Engineer: The target is a DUF2294 domain-containing protein from Bacillales: MKENNLVNQLIFKVGLTEQQISLIDNKIIIIAKHKRIPVLEIIESSSDNLAEIIDRLLIDKYKEMLLRNLEEKLHFKVQLILKDYDSMREISGTIIMLDKKIESYLAG

The starting nanobody, numbered sequentially along its chain, is: DVQLQESGGGLVQAGGSLRLSCAASGSITAHLFVGWWRQAPGKEREFVARIDILDIINLADSVKGRFTISIDSAENTLALQMNRLKPEDTAVYYCFALRVREYWGQGTQVTVSS

The predicted pose of the binder on its target:
């Protein structure tokens, strides 16, 4: 096949979540649009440091849950998950790096 | 390979309900996400609903409050409960799964008469 084995999800302009997933080499790349948890906007107006700390903790928890489910449900061996969120543009980026190429996980 | 097979389509009057089911040859939960897309005649295939690997549900705005997506782990099936159906919901509904590639079912026709 001359095309990449990429799978791109349509951006769903249907409320608060738009998500695109790309599968490239040994990486799963997820770009998603979503709003920040509203309570963090209130906290940020009162204390910038506290909101930032909570943002980091939420990202860490998300990565932990994602890694666990990828390994338990899909039996992927995950080397690393990188994640960041741009609150101004309301866009998150996630990169999941596997131990081997995506194609190696095809059934059969 | 994962094979997906839809069932439960048919003809229903507007305001009625249908429940679609999708059986998978592999574990239905062993995917980055699973869901439903639909295609009306002469239109592009459009997103309806999905459940991702973290069990987070997303629904198209046009079906929110009317459709519910769920997984029956014991039966290894994905379901779409469609309530308060409108003629605009008339389409072929496709079961979809993503693991390392896209897997699609053959589709099931849903026709909503006015």

Analyst: Every structure and every verdict on binding here comes from computation, not measurement.

Engineer: What happens with Leu54Phe+Phe96Arg?

Analyst: The variant is predicted to bind worse. Leu54 in CDR2 rests against the target's helical Tyr62, Met65 and Asn69, while the binder's Phe96 in CDR3 has no consistent contact. The variant has no reliable pose, so neither the bulkier ring nor the new charge can be singled out.

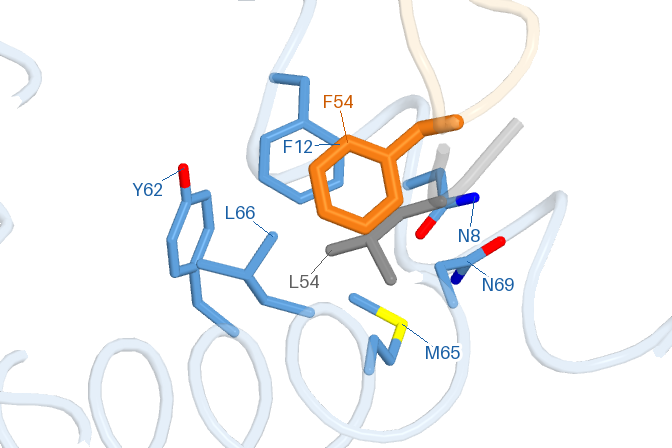
Leu54Phe near the target's Tyr62, Met65 and Asn69, with the old side chain gray, the new one orange and target residues blue. Only one of the repeated predictions is pictured each time, with dashes for its possible hydrogen bonds; only those that persist from model to model count as bonds in the text.

Engineer: And Ile53Val+Arg99Asp?

Analyst: Predicted affinity decreases sharply. Ile53 in CDR2 touches the target's Asn69, Leu70 and Leu74 and makes a backbone hydrogen bond to Lys73. Arg99 in CDR3 hydrogen-bonds to Leu74's backbone and lies against Phe76. Aspartate is shorter and cannot donate that side-chain bond, but the pose is uncertain and either edit could be responsible.

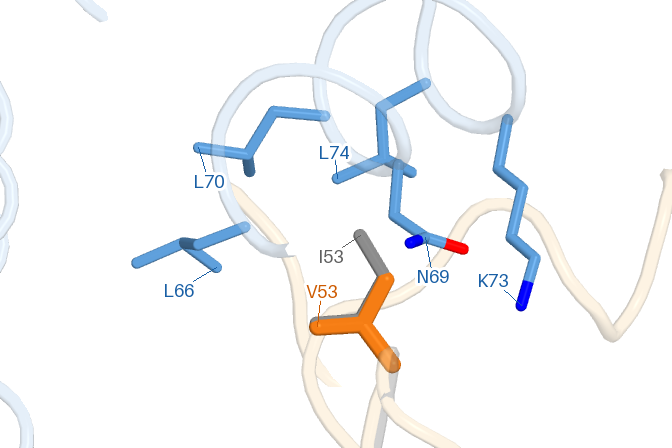
Ile53Val laid onto the earlier design's pose, near the target's Asn69, Leu70, Lys73 and Leu74.

Engineer: How does Val100Trp+Arg101Leu fare?

Analyst: It is expected to hurt badly, and no dependable pose emerges. In CDR3, Val100 nestles among the target's Phe76, Ile102, Tyr105 and Leu106, and Arg101 also touches Leu106. Tryptophan may overfill this hydrophobic site, though losing the arginine could matter too.

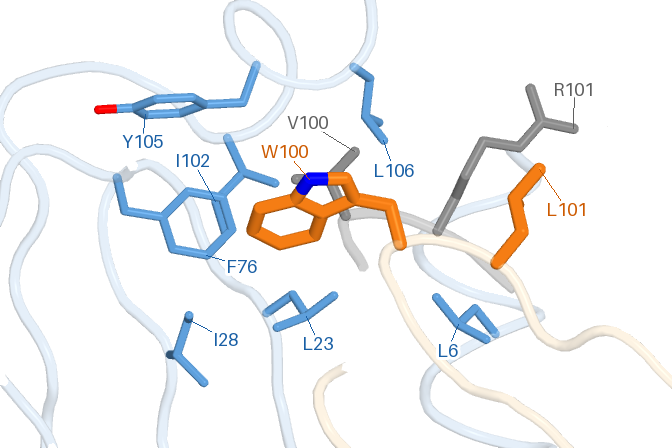
Val100Trp+Arg101Leu beside the target's Phe76, Ile102, Tyr105 and Leu106.

Engineer: What about Thr29Arg, in CDR1?

Analyst: Predicted affinity is essentially unchanged. Thr29 only grazes the target's Lys73. Arginine puts a like charge near that lysine at no apparent cost, so the starting design remains the baseline.

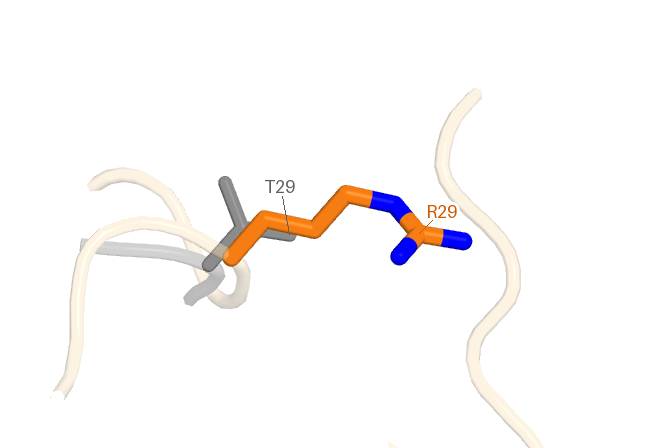
Thr29Arg, with no target residue close enough to be drawn.

Engineer: What does His31Val+Ile53Val do?

Analyst: This variant is predicted to bind more tightly and becomes the baseline. Position 31 in CDR1 merely brushes the target's Leu74 with either residue. Val53 keeps the backbone bond to Lys73 and packs against Asn69 and Lys73, giving up Leu70 and Leu74. The smaller side chain may sit more comfortably against the helix, although the pair doesn't separate the edits. Since Val53 is tolerated here, Arg99Asp looks the likelier cause of the earlier loss.

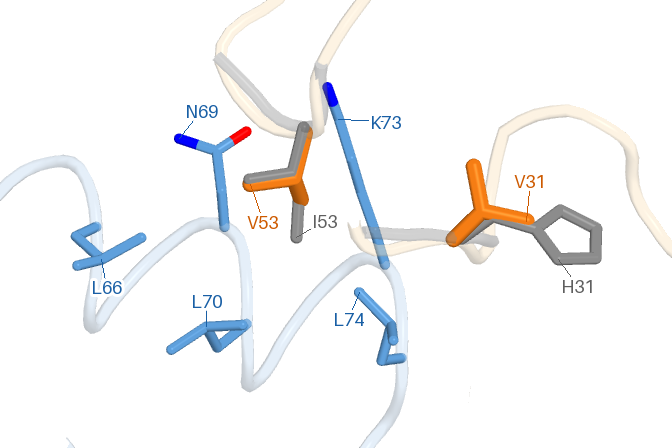
His31Val+Ile53Val near the target's Asn69, Leu70, Lys73 and Leu74.

Engineer: And Thr29Arg on this baseline?

Analyst: Again it is computed to be neutral. A glancing contact with the target's Lys73 gives way to a nearby positive charge, and the edit is not kept.

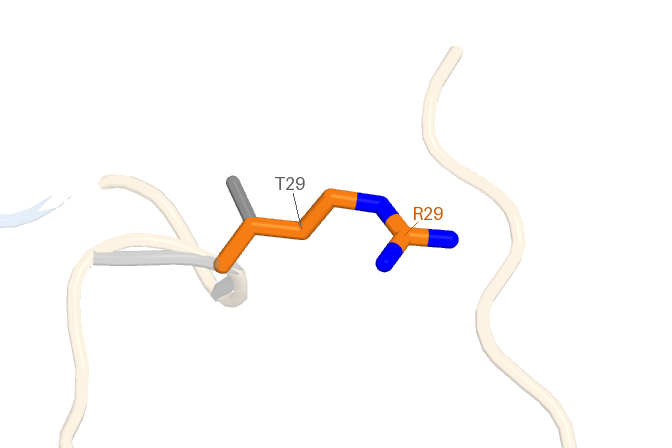
Thr29Arg, with no target residue within drawing range.

Engineer: What comes of Glu102Gln, in CDR3?

Analyst: It is computed to be favorable and joins the baseline. Glu102 skims the target's Leu6, Gln9 and Leu10, whereas glutamine settles against Leu10. A neutral amide is plausibly easier than a charged carboxylate to place beside a leucine. Elsewhere, the binder's Phe47 and Arg50 pick up the target's Phe12, while Val100 loses touch with Phe76.

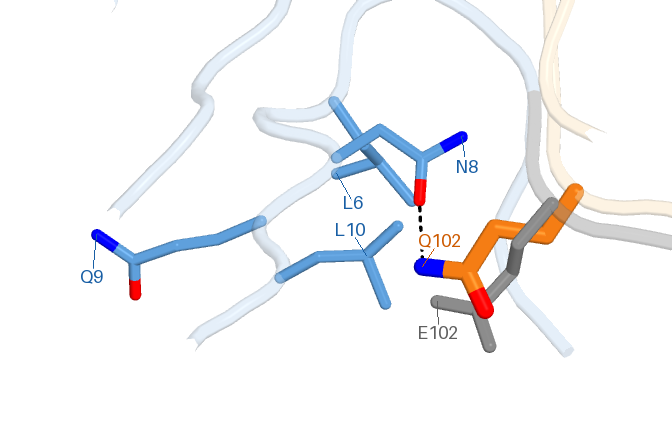
Glu102Gln beside the target's Leu6, Gln9 and Leu10.

Engineer: How about Phe33Glu, in CDR1?

Analyst: Predicted affinity increases, so this edit is carried forward too. Phe33 lies against the target's Phe12 and Ile21, while glutamate hardly reaches Ile21, and the pose shifts. The binder's framework residues Trp37 and Phe47 leave Phe12, and Phe47 also leaves Val14. In exchange, the binder's Leu32 gains Ile21, Arg50 hydrogen-bonds to the backbone of the target's Gln19, and Asp52 also bonds to Gln19. The benefit seems to come from this repositioning more than from any contact of the glutamate.

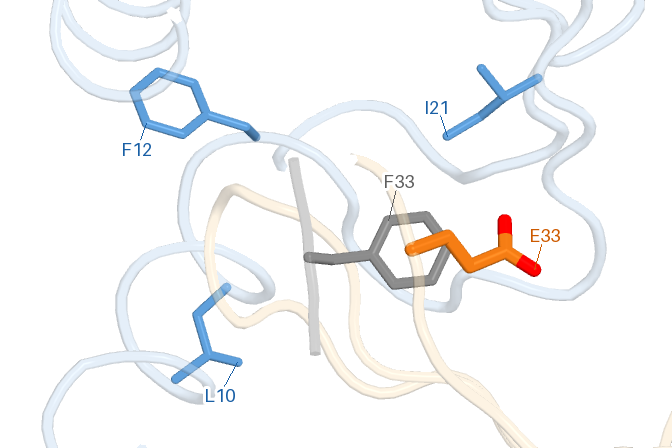
Phe33Glu near the target's Leu10, Phe12 and Ile21.

Engineer: What is the effect of Leu32His?

Analyst: The variant is predicted to bind much more weakly, with no trustworthy pose. Leu32 in CDR1 bridges the target's strand residues Ile21 and Ile28 and its helical Leu74. A polar ring probably suits these aliphatic neighbors poorly.

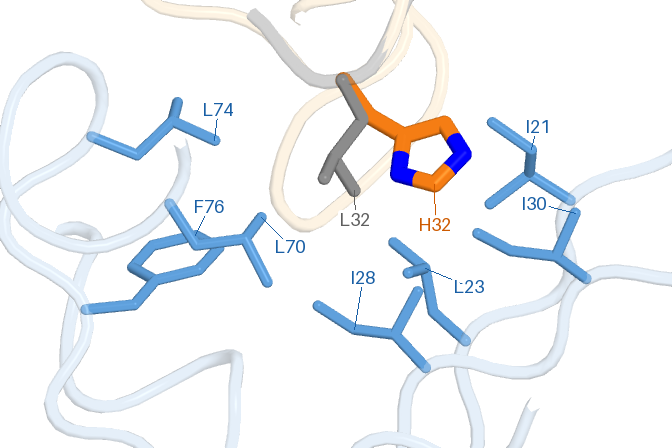
Leu32His laid onto the earlier design's pose, among the target's Ile21, Ile28 and Leu74.

Engineer: And Thr29Ile?

Analyst: It is expected neither to help nor to hurt. Isoleucine, like threonine, scarcely reaches the target's Lys73, so its hydrophobic surface has little to cover. Thr29 stays.

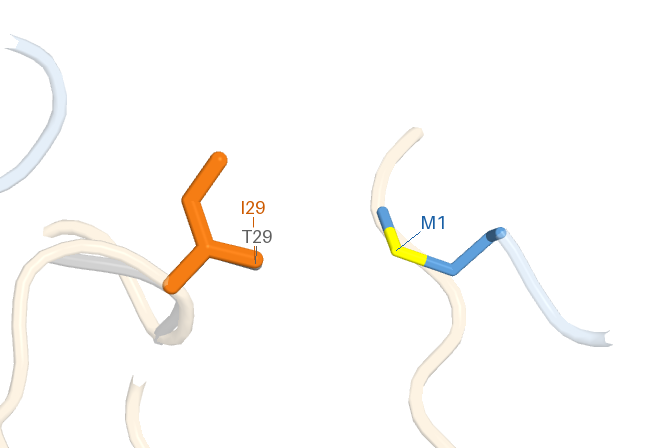
Thr29Ile with the target's Met1.

Engineer: Where does Leu32Ser lead?

Analyst: To a large decrease in predicted affinity. The pose is too uncertain to read, but small, polar serine presumably leaves unfilled the space that leucine occupies between the target's Ile21, Ile28 and Leu74.

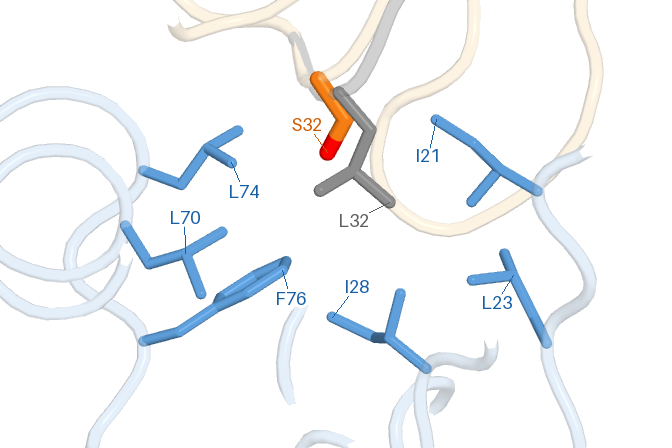
Leu32Ser laid onto the earlier design's pose, near the target's Ile21, Ile28 and Leu74.

Engineer: What if Val31His restores the original residue?

Analyst: The variant is predicted to bind about as well, and Val31 stays. Both residues make only marginal contact with the target's Leu74, though the binder's Arg99 gains Phe76. This suggests that Ile53Val supplied the earlier paired gain, with the caveat that the baseline has changed since.

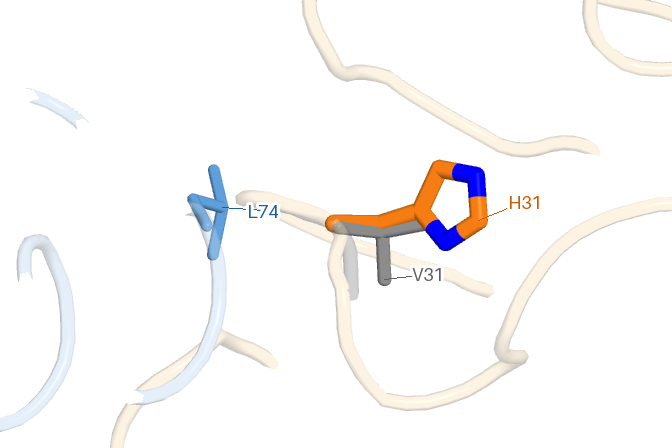
Val31His beside the target's Leu74.

Engineer: What about Asp52Leu+Val53Asp, both in CDR2?

Analyst: The pair is computed to be strongly unfavorable, and no credible pose results. Leucine cannot replace Asp52's side-chain hydrogen bonding to the target's Gln19. Aspartate puts a charge where Val53 fits against Asn69 and bonds through its backbone to Lys73. Either change could explain the loss.

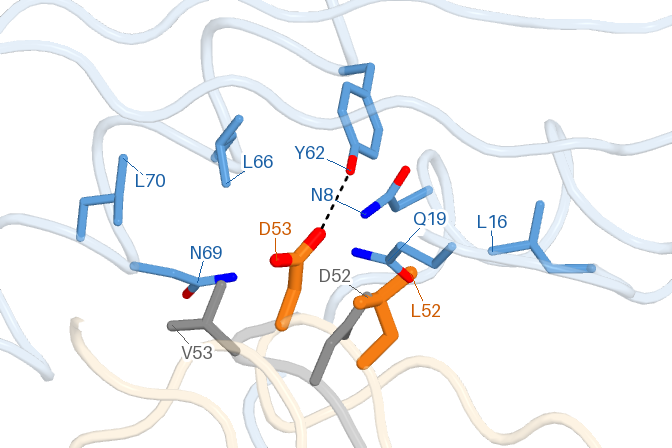
Asp52Leu+Val53Asp near the target's Gln19, Asn69 and Leu70.

Engineer: How does Val100Ile compare?

Analyst: Predicted affinity holds about level, so the baseline stands. Isoleucine meets the same target residues that valine does in the current pose: Phe76, Ile102, Tyr105 and Leu106. The extra carbon appears to fit, although the binder's Arg101 loses Leu106.

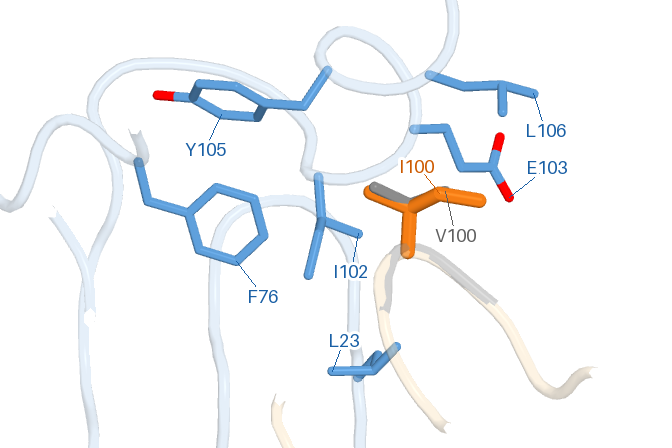
Val100Ile among the target's Phe76, Ile102, Tyr105 and Leu106.

Engineer: And Leu98Thr, in CDR3?

Analyst: It is computed to make little difference and is not adopted. Leu98 covers the target's Ile21 and Leu23, while threonine keeps only Leu23. The binder's Glu33 takes up contact with Ile21, which may compensate, and Arg99 trades Leu74 for Phe76.

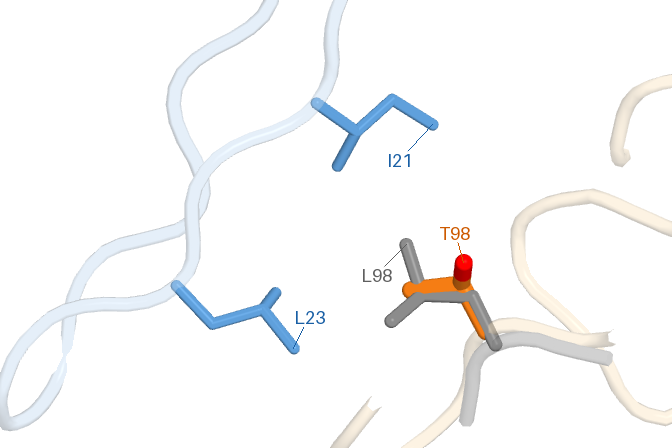
Leu98Thr beside the target's Ile21 and Leu23.

Engineer: What does Leu32Trp give?

Analyst: A variant predicted to bind far worse. Tryptophan retains the target's Ile21, Ile28 and Leu74 and adds Ile30, Leu70 and Ile96. However, the pose shifts: the binder's Arg50 and Asp52 lose their hydrogen bonds to Gln19, and Ile56 loses the target's Gln9. The large ring seems to win local contacts at the expense of CDR2's fit.

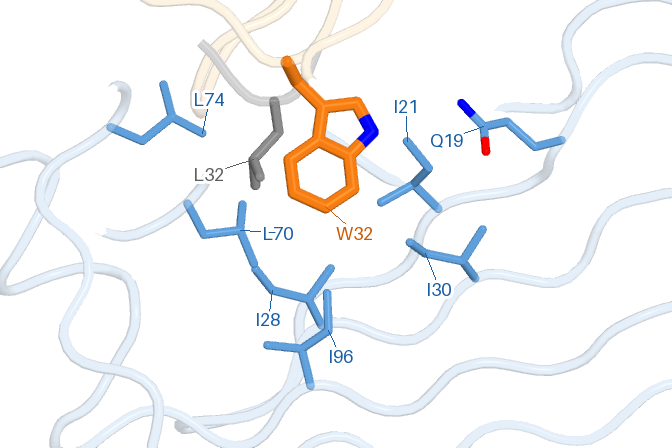
Leu32Trp among the target's Gln19, Ile21, Ile28, Ile30, Leu70, Leu74 and Ile96.

Engineer: And Val100Leu?

Analyst: It is expected to hurt. Leucine still touches the target's Phe76, Ile102, Tyr105 and Leu106, and the binder's Arg101 loses Leu106. Isoleucine shows that same pattern without a penalty, so the contacts don't explain the difference. The site may prefer branching at the beta carbon, which valine and isoleucine share.

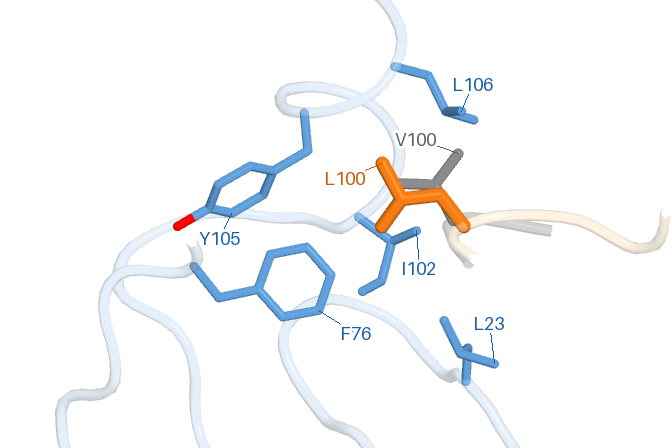
Val100Leu among the target's Phe76, Ile102, Tyr105 and Leu106.

Engineer: Which design comes out best overall?

Analyst: The one carrying His31Val+Phe33Glu+Ile53Val+Glu102Gln. It is predicted to bind far more tightly than the start, with a confidently modelled interface. Its sequence is: DVQLQESGGGLVQAGGSLRLSCAASGSITAVLEVGWWRQAPGKEREFVARIDVLDIINLADSVKGRFTISIDSAENTLALQMNRLKPEDTAVYYCFALRVRQYWGQGTQVTVSS

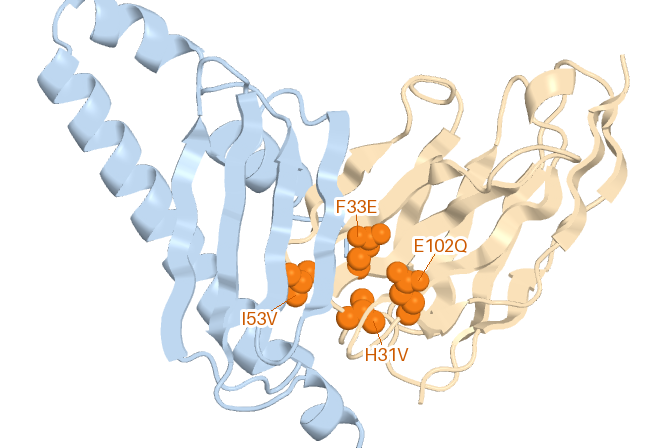
The final complex, with the target pale blue, the binder pale orange and side chains that differ from the start shown as orange spheres.

Engineer: So what does this target want from a binder?

Analyst: The predictions favor two well-fitted aliphatic anchors. One is leucine at binder position 32, between the target's Ile21, Ile28 and Leu74. The other is valine or isoleucine at 100, against Phe76, Ile102, Tyr105 and Leu106.

In CDR2, the favored design has Arg50 and Asp52 hydrogen-bonding to the target's Gln19, a compact Val53 against Asn69, Leu54 on the helix around Tyr62 and Met65, and Asp55 in a salt bridge with Lys73. Glutamate is preferred over phenylalanine at binder position 33, apparently through the pose it allows, and glutamine over glutamate at 102. Positions 29, 31 and 98 tolerate the substitutions tried.

The predictions argue against polar or oversized residues at 32 and leucine at 100. Phenylalanine at 54, arginine at 96, leucine at 52 or 101, aspartate at 53 or 99, and tryptophan at 100 are also suspect, though each appears only in a pair. More contacts alone do not raise predicted affinity here: a side chain has to fit while leaving the rest of the interface in place.